# Nanobody mutations against a Serratia GrlR family protein

The target is a GrlR family regulatory protein from Serratia, possibly a single domain of it. The site is a surface of strands and neighbouring loops that mixes hydrophobic side chains, glycines and charged residues.

Target sequence: MQNGLYAVVFSGVSDFGGGVVSVTDNSVNGGDAICFYQGRIEQSLGQMKLRLAVKKYNPNGATIFGNINEFTLDLTGDDKGNGNYEFKGAITGHPQAVIVINAKRVSHLI

Starting nanobody: QVQLVESGGGLVQAGGSLRLSCAASGLTLSLYINGWFRQAPGKEREFVAAIIGDDLTVYADSVKGRFTISRDNSKNTQYLQMNSLKPEDTAVYYCAAIPFLYSGSDKDRAYWGQGTQVTVSS

Modelled complex:
Amino acid sequence: MQNGLYAVVFSGVSDFGGGVVSVTDNSVNGGDAICFYQGRIEQSLGQMKLRLAVKKYNPNGATIFGNINEFTLDLTGDDKGNGNYEFKGAITGHPQAVIVINAKRVSHLI
Amino acid sequence: QVQLVESGGGLVQAGGSLRLSCAASGLTLSLYINGWFRQAPGKEREFVAAIIGDDLTVYADSVKGRFTISRDNSKNTQYLQMNSLKPEDTAVYYCAAIPFLYSGSDKDRAYWGQGTQVTVSS
Repeated sequence: MQNGLYAVVFSGVSDFGGGVVSVTDNSVNGGDAICFYQGRIEQSLGQMKLRLAVKKYNPNGATIFGNINEFTLDLTGDDKGNGNYEFKGAITGHPQAVIVINAKRVSHLI
Repeated sequence: QVQLVESGGGLVQAGGSLRLSCAASGLTLSLYINGWFRQAPGKEREFVAAIIGDDLTVYADSVKGRFTISRDNSKNTQYLQMNSLKPEDTAVYYCAAIPFLYSGSDKDRAYWGQGTQVTVSS
């Protein structure tokens, strides 16, 4: 995944949200007003894989999966070109808790 | 007082097109994540599309490539262009706005329209 700052929009079956992440050498770090996210992108058979840890730091909000404090996402990424990426997957061990994430590169890193 | 008002629903033949509008008052849509949901009879409400900024979008797989979300900031209005409509697209469509940088919508932090009916005949 190209190094940079990304705006992200994401959706589950019944909800949506947004946030900001940085990507540095396949290391992903970011957050929103409720949660922060940490993970590492790995290439497998020409496919981007991302295991993303998500933790709620703001007890006054809910996630797109409801009132859960911590979870891991298993995601597969697709390079859409022009700094745009799509990740799809689910909460680890809960294949019906699906998410789609679209990321747009908005700046370089400094 | 915040108000979101959907319009543009109706009856359309399969394969046809509709454009839904969601006019906002009491908030500036460009400062929110804008989205659309739908609810068919006997089903739970499901996500359709969302937009952040001018062009960062996400779509449900069932509508991807057929539906387009957009916003006109000068009219404080968001749109859902629906093409190649199918009978399974029949539902009440709701627009929504949630604050930026949130990981989900909460009833107390999200604003919802009252809905507009879309009916697709076979």

Every structure and binding effect described here is predicted by computation rather than measured. Residues are numbered sequentially along each chain, not by an antibody scheme. Each design is built from and compared with the current lead, initially the starting nanobody.

## L101H and G104P

Q: In the binder's CDR3, Leu101 rests on target Gly19 and forms a backbone hydrogen bond with Ala33, while Gly104 grazes target Asp15, Phe16, Gly17 and Ile64. Is predicted binding up, down or flat after L101H and G104P?

A: Down, and the pair is dropped. No reliable bound arrangement emerges. Proline may restrict the loop, or histidine may suit the surface poorly, but their effects cannot be separated.

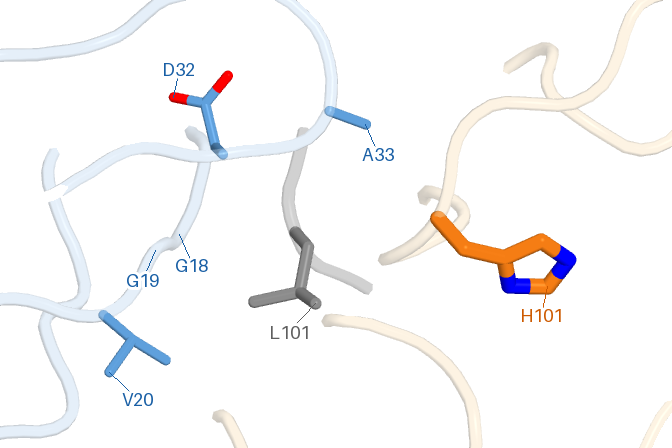
L101H overlaid on the lead's pose near target Gly19 and Ala33, with the old side chain gray, the new one orange and target residues blue. Dashes in these pictures mark polar contacts in a single prediction; some don't hold up in repeat predictions, and the text doesn't count them.

## D55W and G104N

Q: Binder Asp55, in CDR2, forms a salt bridge with target Lys104, and binder Gly104 skims the target around Phe16. Are D55W and G104N predicted to be favourable or unfavourable?

A: Unfavourable, so neither is kept. Neither new residue holds a lasting contact, and the binder shifts, losing its Val58 contact with target Ser11 and backbone bonds to target Ala33 and Gly18. The missing charge pair and a disturbed CDR3 could both contribute.

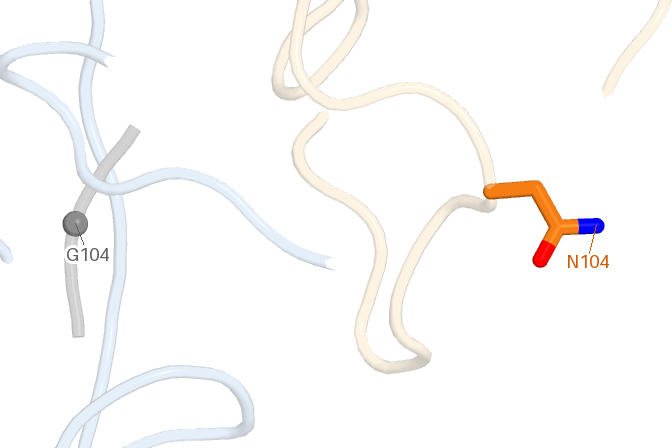
G104N, with no target residue near enough to draw.

## V58L and S105N

Q: CDR2's Val58 lies against target Val9, Ser11 and Val100, and CDR3's Ser105 hydrogen-bonds to target Asp15. If the current lead acquires V58L and S105N, which way should binding move?

A: Downward, most likely; the lead stands. Leu58 additionally reaches target Phe10 and Asn102, and binder Ala96 and Arg109 engage target Phe16. But Asn105 gives up Asp15 and only brushes target Asn60, while CDR3 loses hold of target Gly18, Gly19 and Ala33. Those losses may outweigh the extra packing.

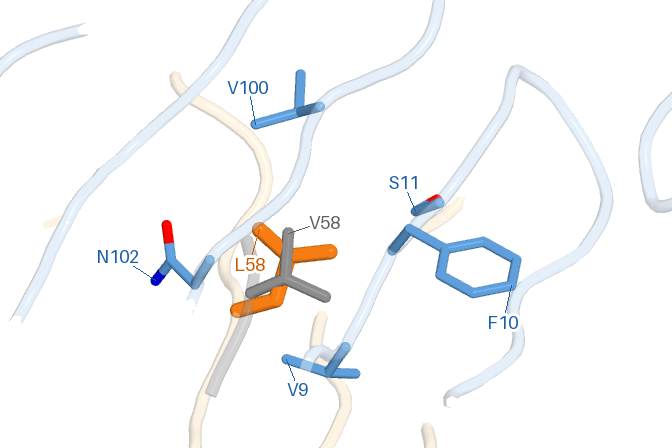
V58L beside target Val9, Phe10, Ser11, Val100 and Asn102.

## R109P

Q: Binder Arg109, in CDR3, makes no persistent contact with the target. Does R109P strengthen the modelled hold?

A: No, predicted binding weakens, and arginine stays. Pro109 makes no lasting contact either, yet binder residues 101 and 102 lose their links to target Gly18, Gly19 and Ala33. Proline's constrained backbone probably reshapes the loop from a distance.

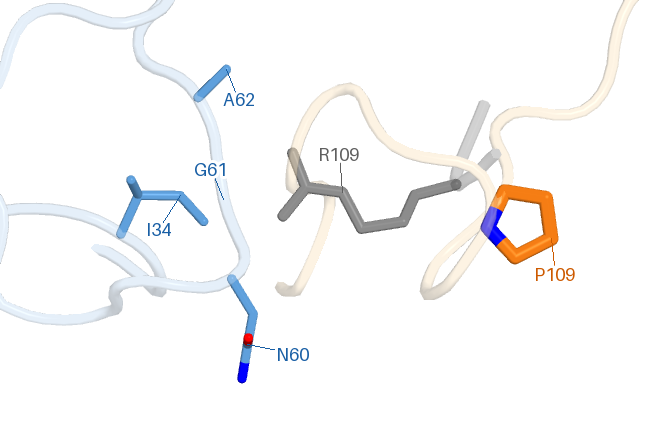
R109P near target Ile34, Asn60, Gly61 and Ala62.

## I52L and I98L

Q: CDR2's Ile52 sits against target Val9, and CDR3's Ile98 against target Phe16. After I52L and I98L, is computed binding up, down or flat?

A: Up, and this design becomes the current lead. Each leucine keeps the same partner. Leucine has isoleucine's size and hydrophobicity but branches farther from the backbone, which may allow an easier fit. The contacts do not show which mutation helps.

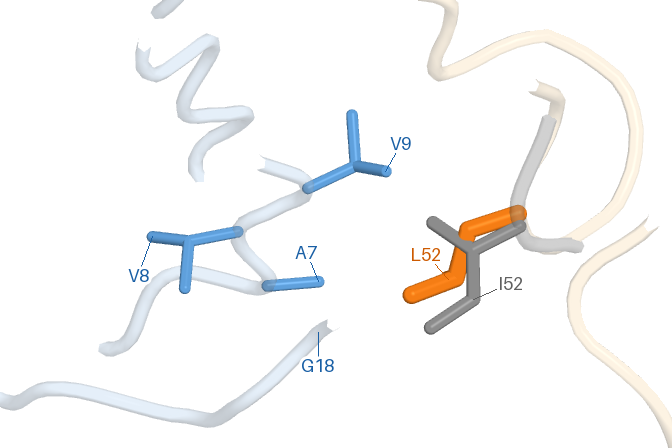
I52L beside target Ala7, Val8, Val9 and Gly18.

## G104N

Q: In the current lead, binder Gly104 lightly touches target Asp15, Phe16, Ala62 and Ile64. Does G104N alone look favourable or unfavourable?

A: Unfavourable in the prediction, so glycine stays. Asn104 finds no stable partner, binder Leu101 loses target Gly19 and Ala33, and the backbone bond from binder Ser105 to target Asp15 disappears. The loop may need glycine's small size or backbone freedom here.

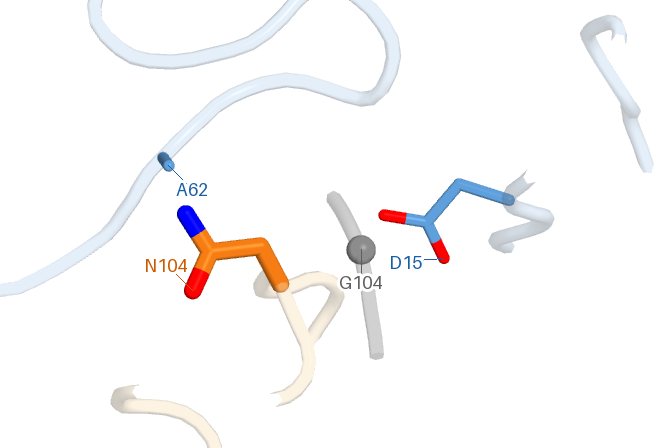
G104N near target Asp15 and Ala62.

## S105E

Q: Binder Ser105 hydrogen-bonds to target Asp15 through both backbone and side chain. Where would S105E send predicted binding?

A: Downward, and it is set aside. Glu105 merely grazes target Asn60, the Asp15 bonds vanish, and binder Leu101 loses its contacts. Charge repulsion from Asp15 is plausible, but neutral asparagine also lost these bonds, so serine's short reach and hydroxyl may matter more.

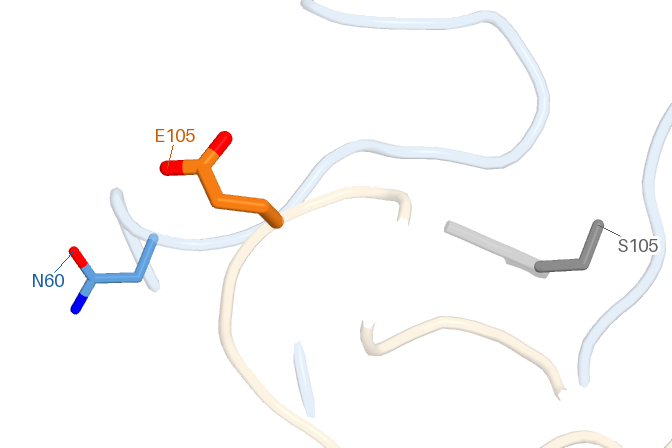
S105E near target Asn60.

## D55G and S103E

Q: Binder Asp55 pairs with target Lys104, while CDR3's Ser103 hydrogen-bonds to target Asp32 and, backbone to backbone, to Ile64. Are D55G and S103E expected to tighten binding?

A: No, predicted binding gets weaker, and both are discarded. Gly55 loses the salt bridge. Glu103 lies against target Phe10, Asp32, Ile34 and Thr63, bringing its negative charge close to that of Asp32. Either electrostatic change could account for the decline.

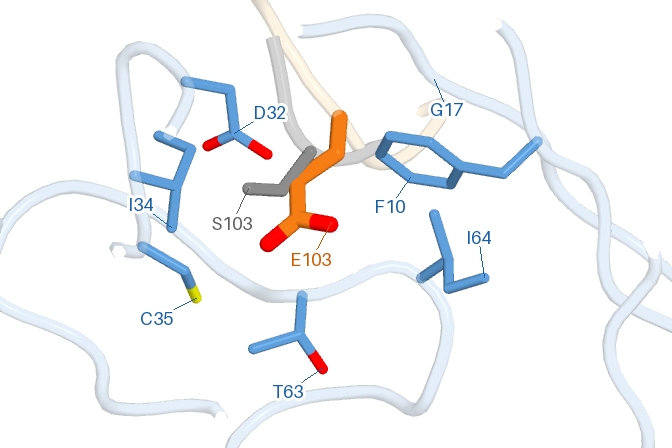
S103E among target Phe10, Asp32, Ile34, Thr63 and Ile64.

## Y102L

Q: CDR3's Tyr102 covers target Ala33 and Ile34 and makes a backbone hydrogen bond with Gly18. Is modelled binding up, down or flat after Y102L?

A: Sharply down, so tyrosine stays. Leu102 keeps only a faint contact with Ala33, and neighbouring Leu101 loses target Gly19 and Ala33. The broad aromatic ring probably seats this stretch of loop in a way leucine cannot.

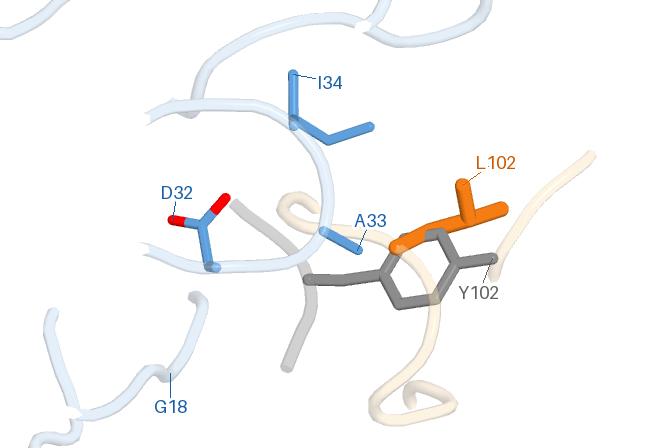
Y102L beside target Gly18, Asp32, Ala33 and Ile34.

## G35P

Q: Binder Gly35, in CDR1, just reaches target Phe16. Is G35P computed to be favourable or unfavourable?

A: Strongly unfavourable, and it is dropped. The model cannot place the binder with confidence. Proline adds a ring and removes a backbone hydrogen-bond donor, so it may crowd Phe16 or distort the nanobody's own strand.

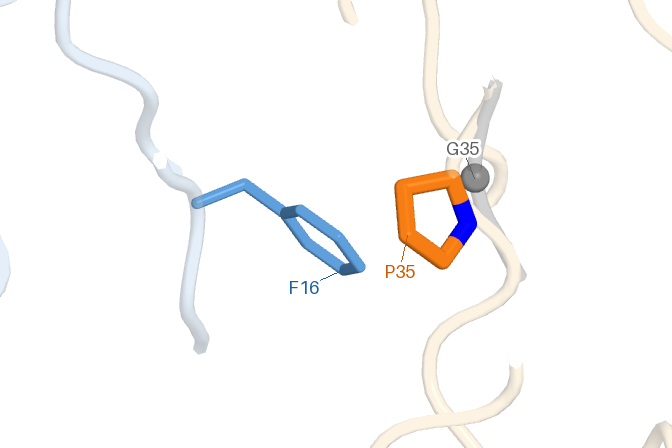
G35P overlaid on the lead's pose beside target Phe16.

## L98W

Q: Binder Leu98 presses against target Phe16. If the current lead takes on L98W, which way does the prediction go?

A: Steeply downward; leucine stays. Trp98 still contacts Phe16, but binder Ser105 loses its hydrogen bonds to the adjacent target Asp15. A space that accepts isoleucine and leucine seems too small for tryptophan without displacing the loop.

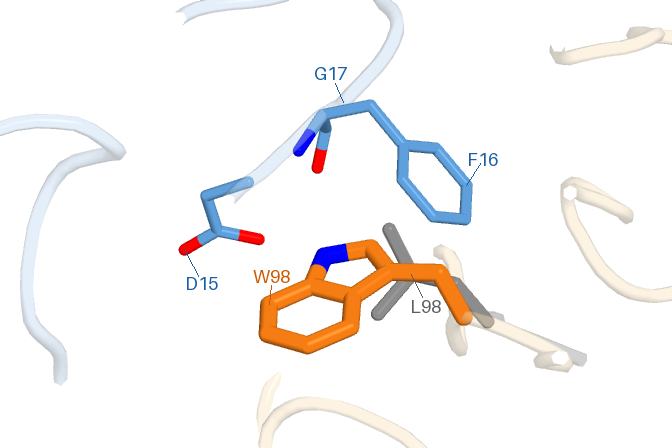
L98W beside target Asp15, Phe16 and Gly17.

## G104H

Q: Binder Gly104 lies lightly against target Asp15, Phe16, Ala62 and Ile64. Does G104H strengthen predicted binding?

A: No, it weakens it, and the lead is unchanged. His104 has no lasting partner, and binder Leu101 again loses target Gly19 and Ala33. Together with the asparagine result, this suggests the turn has little tolerance for a side chain.

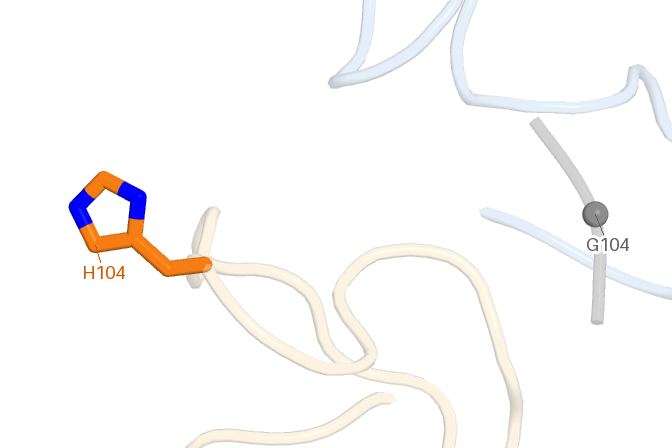
G104H, with no target residue near enough to draw.

## L101G

Q: Binder Leu101 meets target Gly19 and shares a backbone hydrogen bond with Ala33. Is predicted binding up, down or flat after L101G?

A: Up, and the mutation joins the current lead. Gly101 gives up the Gly19 contact but keeps the Ala33 bond, which needs no side chain. The leucine's packing therefore looks dispensable, and glycine may let the loop settle with less strain.

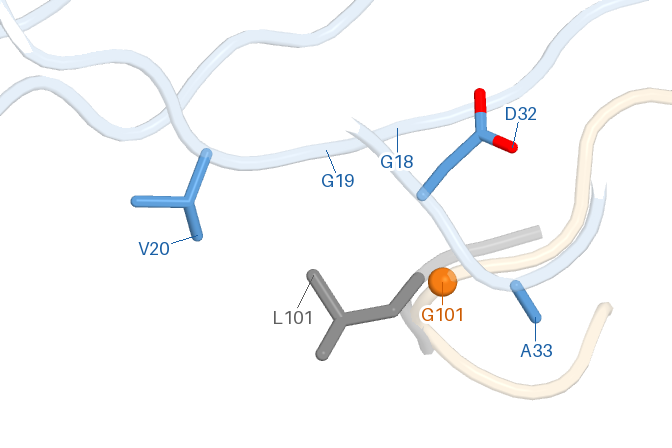
L101G near target Gly18, Gly19, Val20 and Ala33.

## I33L and R109E

Q: CDR1's Ile33 rests against target Phe16 and Gly17, and binder Arg109 now brushes target Asn60. Are I33L and R109E favourable or unfavourable in the model?

A: Neither; the pair looks neutral and is not kept. Leu33 retains both partners and adds target Val9, Glu109 makes no lasting contact, and binder Asp106 gains a hydrogen bond to the backbone of target Ala62. Both mutations may be harmless, or their effects may cancel.

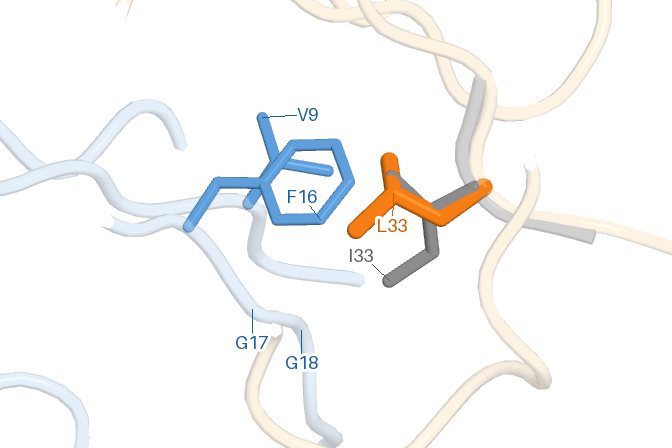
I33L beside target Val9, Phe16, Gly17 and Gly18.

## S103G

Q: In the current lead, binder Ser103 leans on target Ile64. Which way would S103G move computed binding?

A: Probably nowhere; it stays about flat, and serine is retained. Gly103 makes only glancing contacts with target Phe16, Gly17, Ala62 and Ile64. The serine side chain apparently contributes little, or added flexibility offsets its loss.

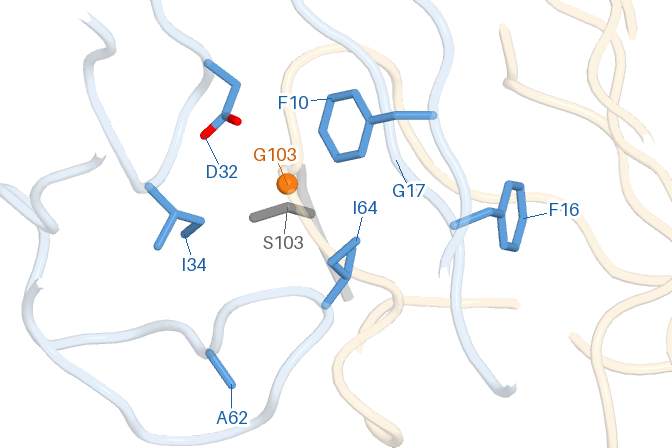
S103G among target Phe16, Gly17, Ala62 and Ile64.

## I33P

Q: Binder Ile33 lies across target Phe16 and Gly17. Is I33P predicted to strengthen the binder's hold?

A: No, predicted binding gets much weaker, and isoleucine stays. Pro33 keeps Phe16 but loses Gly17. In CDR3, Phe100 leaves target Val20 and Gly101 loses its bond to target Ala33. Since leucine appears tolerated here, proline's shorter reach or constrained backbone may remove support for CDR3.

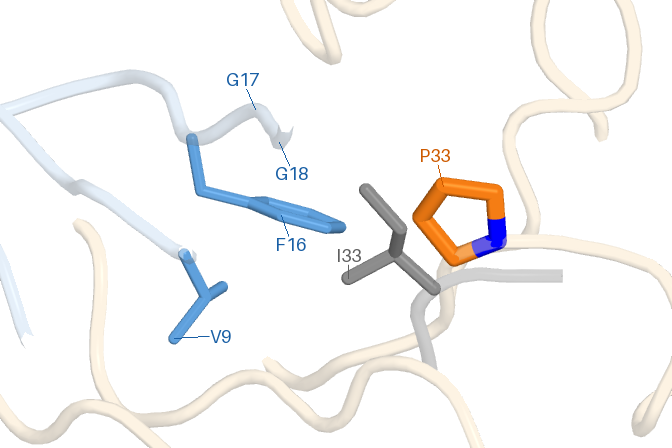
I33P beside target Val9, Phe16, Gly17 and Gly18.

## A110L

Q: Binder Ala110, in CDR3, has no persistent target contact. Is modelled binding up, down or flat after A110L?

A: Up, and the mutation is carried forward. Leu110 also stays clear of the target, so contacts do not explain the gain. It might steady CDR3 by packing within the nanobody.

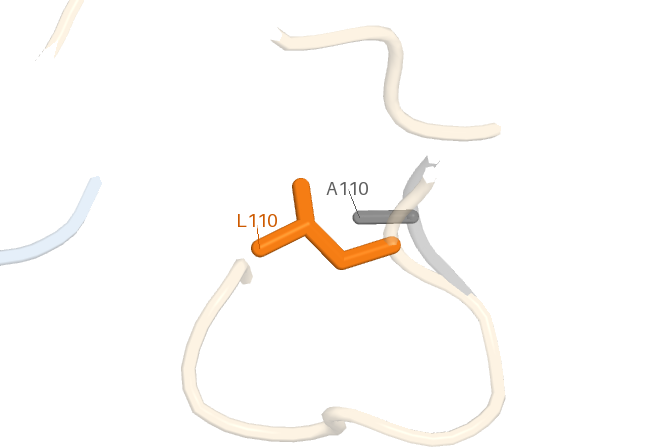
A110L, with no target residue near enough to draw.

## The final design

The best design overall carries I52L, I98L, L101G and A110L. Its predicted binding is far better than the starting nanobody's, and its interface is modelled with confidence.

Final nanobody: QVQLVESGGGLVQAGGSLRLSCAASGLTLSLYINGWFRQAPGKEREFVAAILGDDLTVYADSVKGRFTISRDNSKNTQYLQMNSLKPEDTAVYYCAALPFGYSGSDKDRLYWGQGTQVTVSS

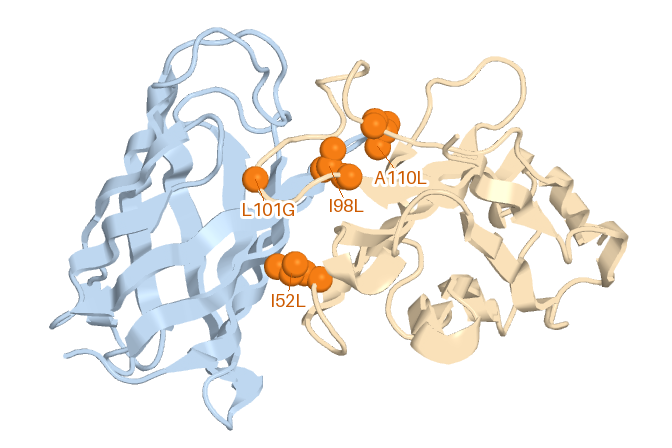
The final complex, with the target pale blue, the binder pale orange and the side chains that differ from the start as orange spheres.

## What this target wants from a binder

The predictions favour a hydrophobic cradle for target Phe16, formed by binder Ile33, Phe37, Phe47, Ala50, Ala96 and Leu98, with a medium aliphatic side chain at 98. Binder Leu52, Leu56 and Val58 cover the target strands around Val9 and Asn102. Binder Asp55, Asp61 and Lys64 pair with target Lys104, Lys88 and Glu86 respectively, though no design tests those charges alone.

In CDR3, the predictions favour tyrosine at 102 over target Ala33 and Ile34, glycines at 101 and 104, and serine at 105 to bond with target Asp15. Binder Phe100 lies along target Gly18 to Val20, position 103 accepts serine or glycine, and leucine is preferred to alanine at 110.

They disfavour proline at binder positions 33, 35 and 109, tryptophan at 98, leucine at 102, added side chains at 104 and glutamate at 105. An acid facing target Asp32 is also suspect. Overall, they reward preserving CDR3's shape and backbone hydrogen bonds more than adding bulk at the interface.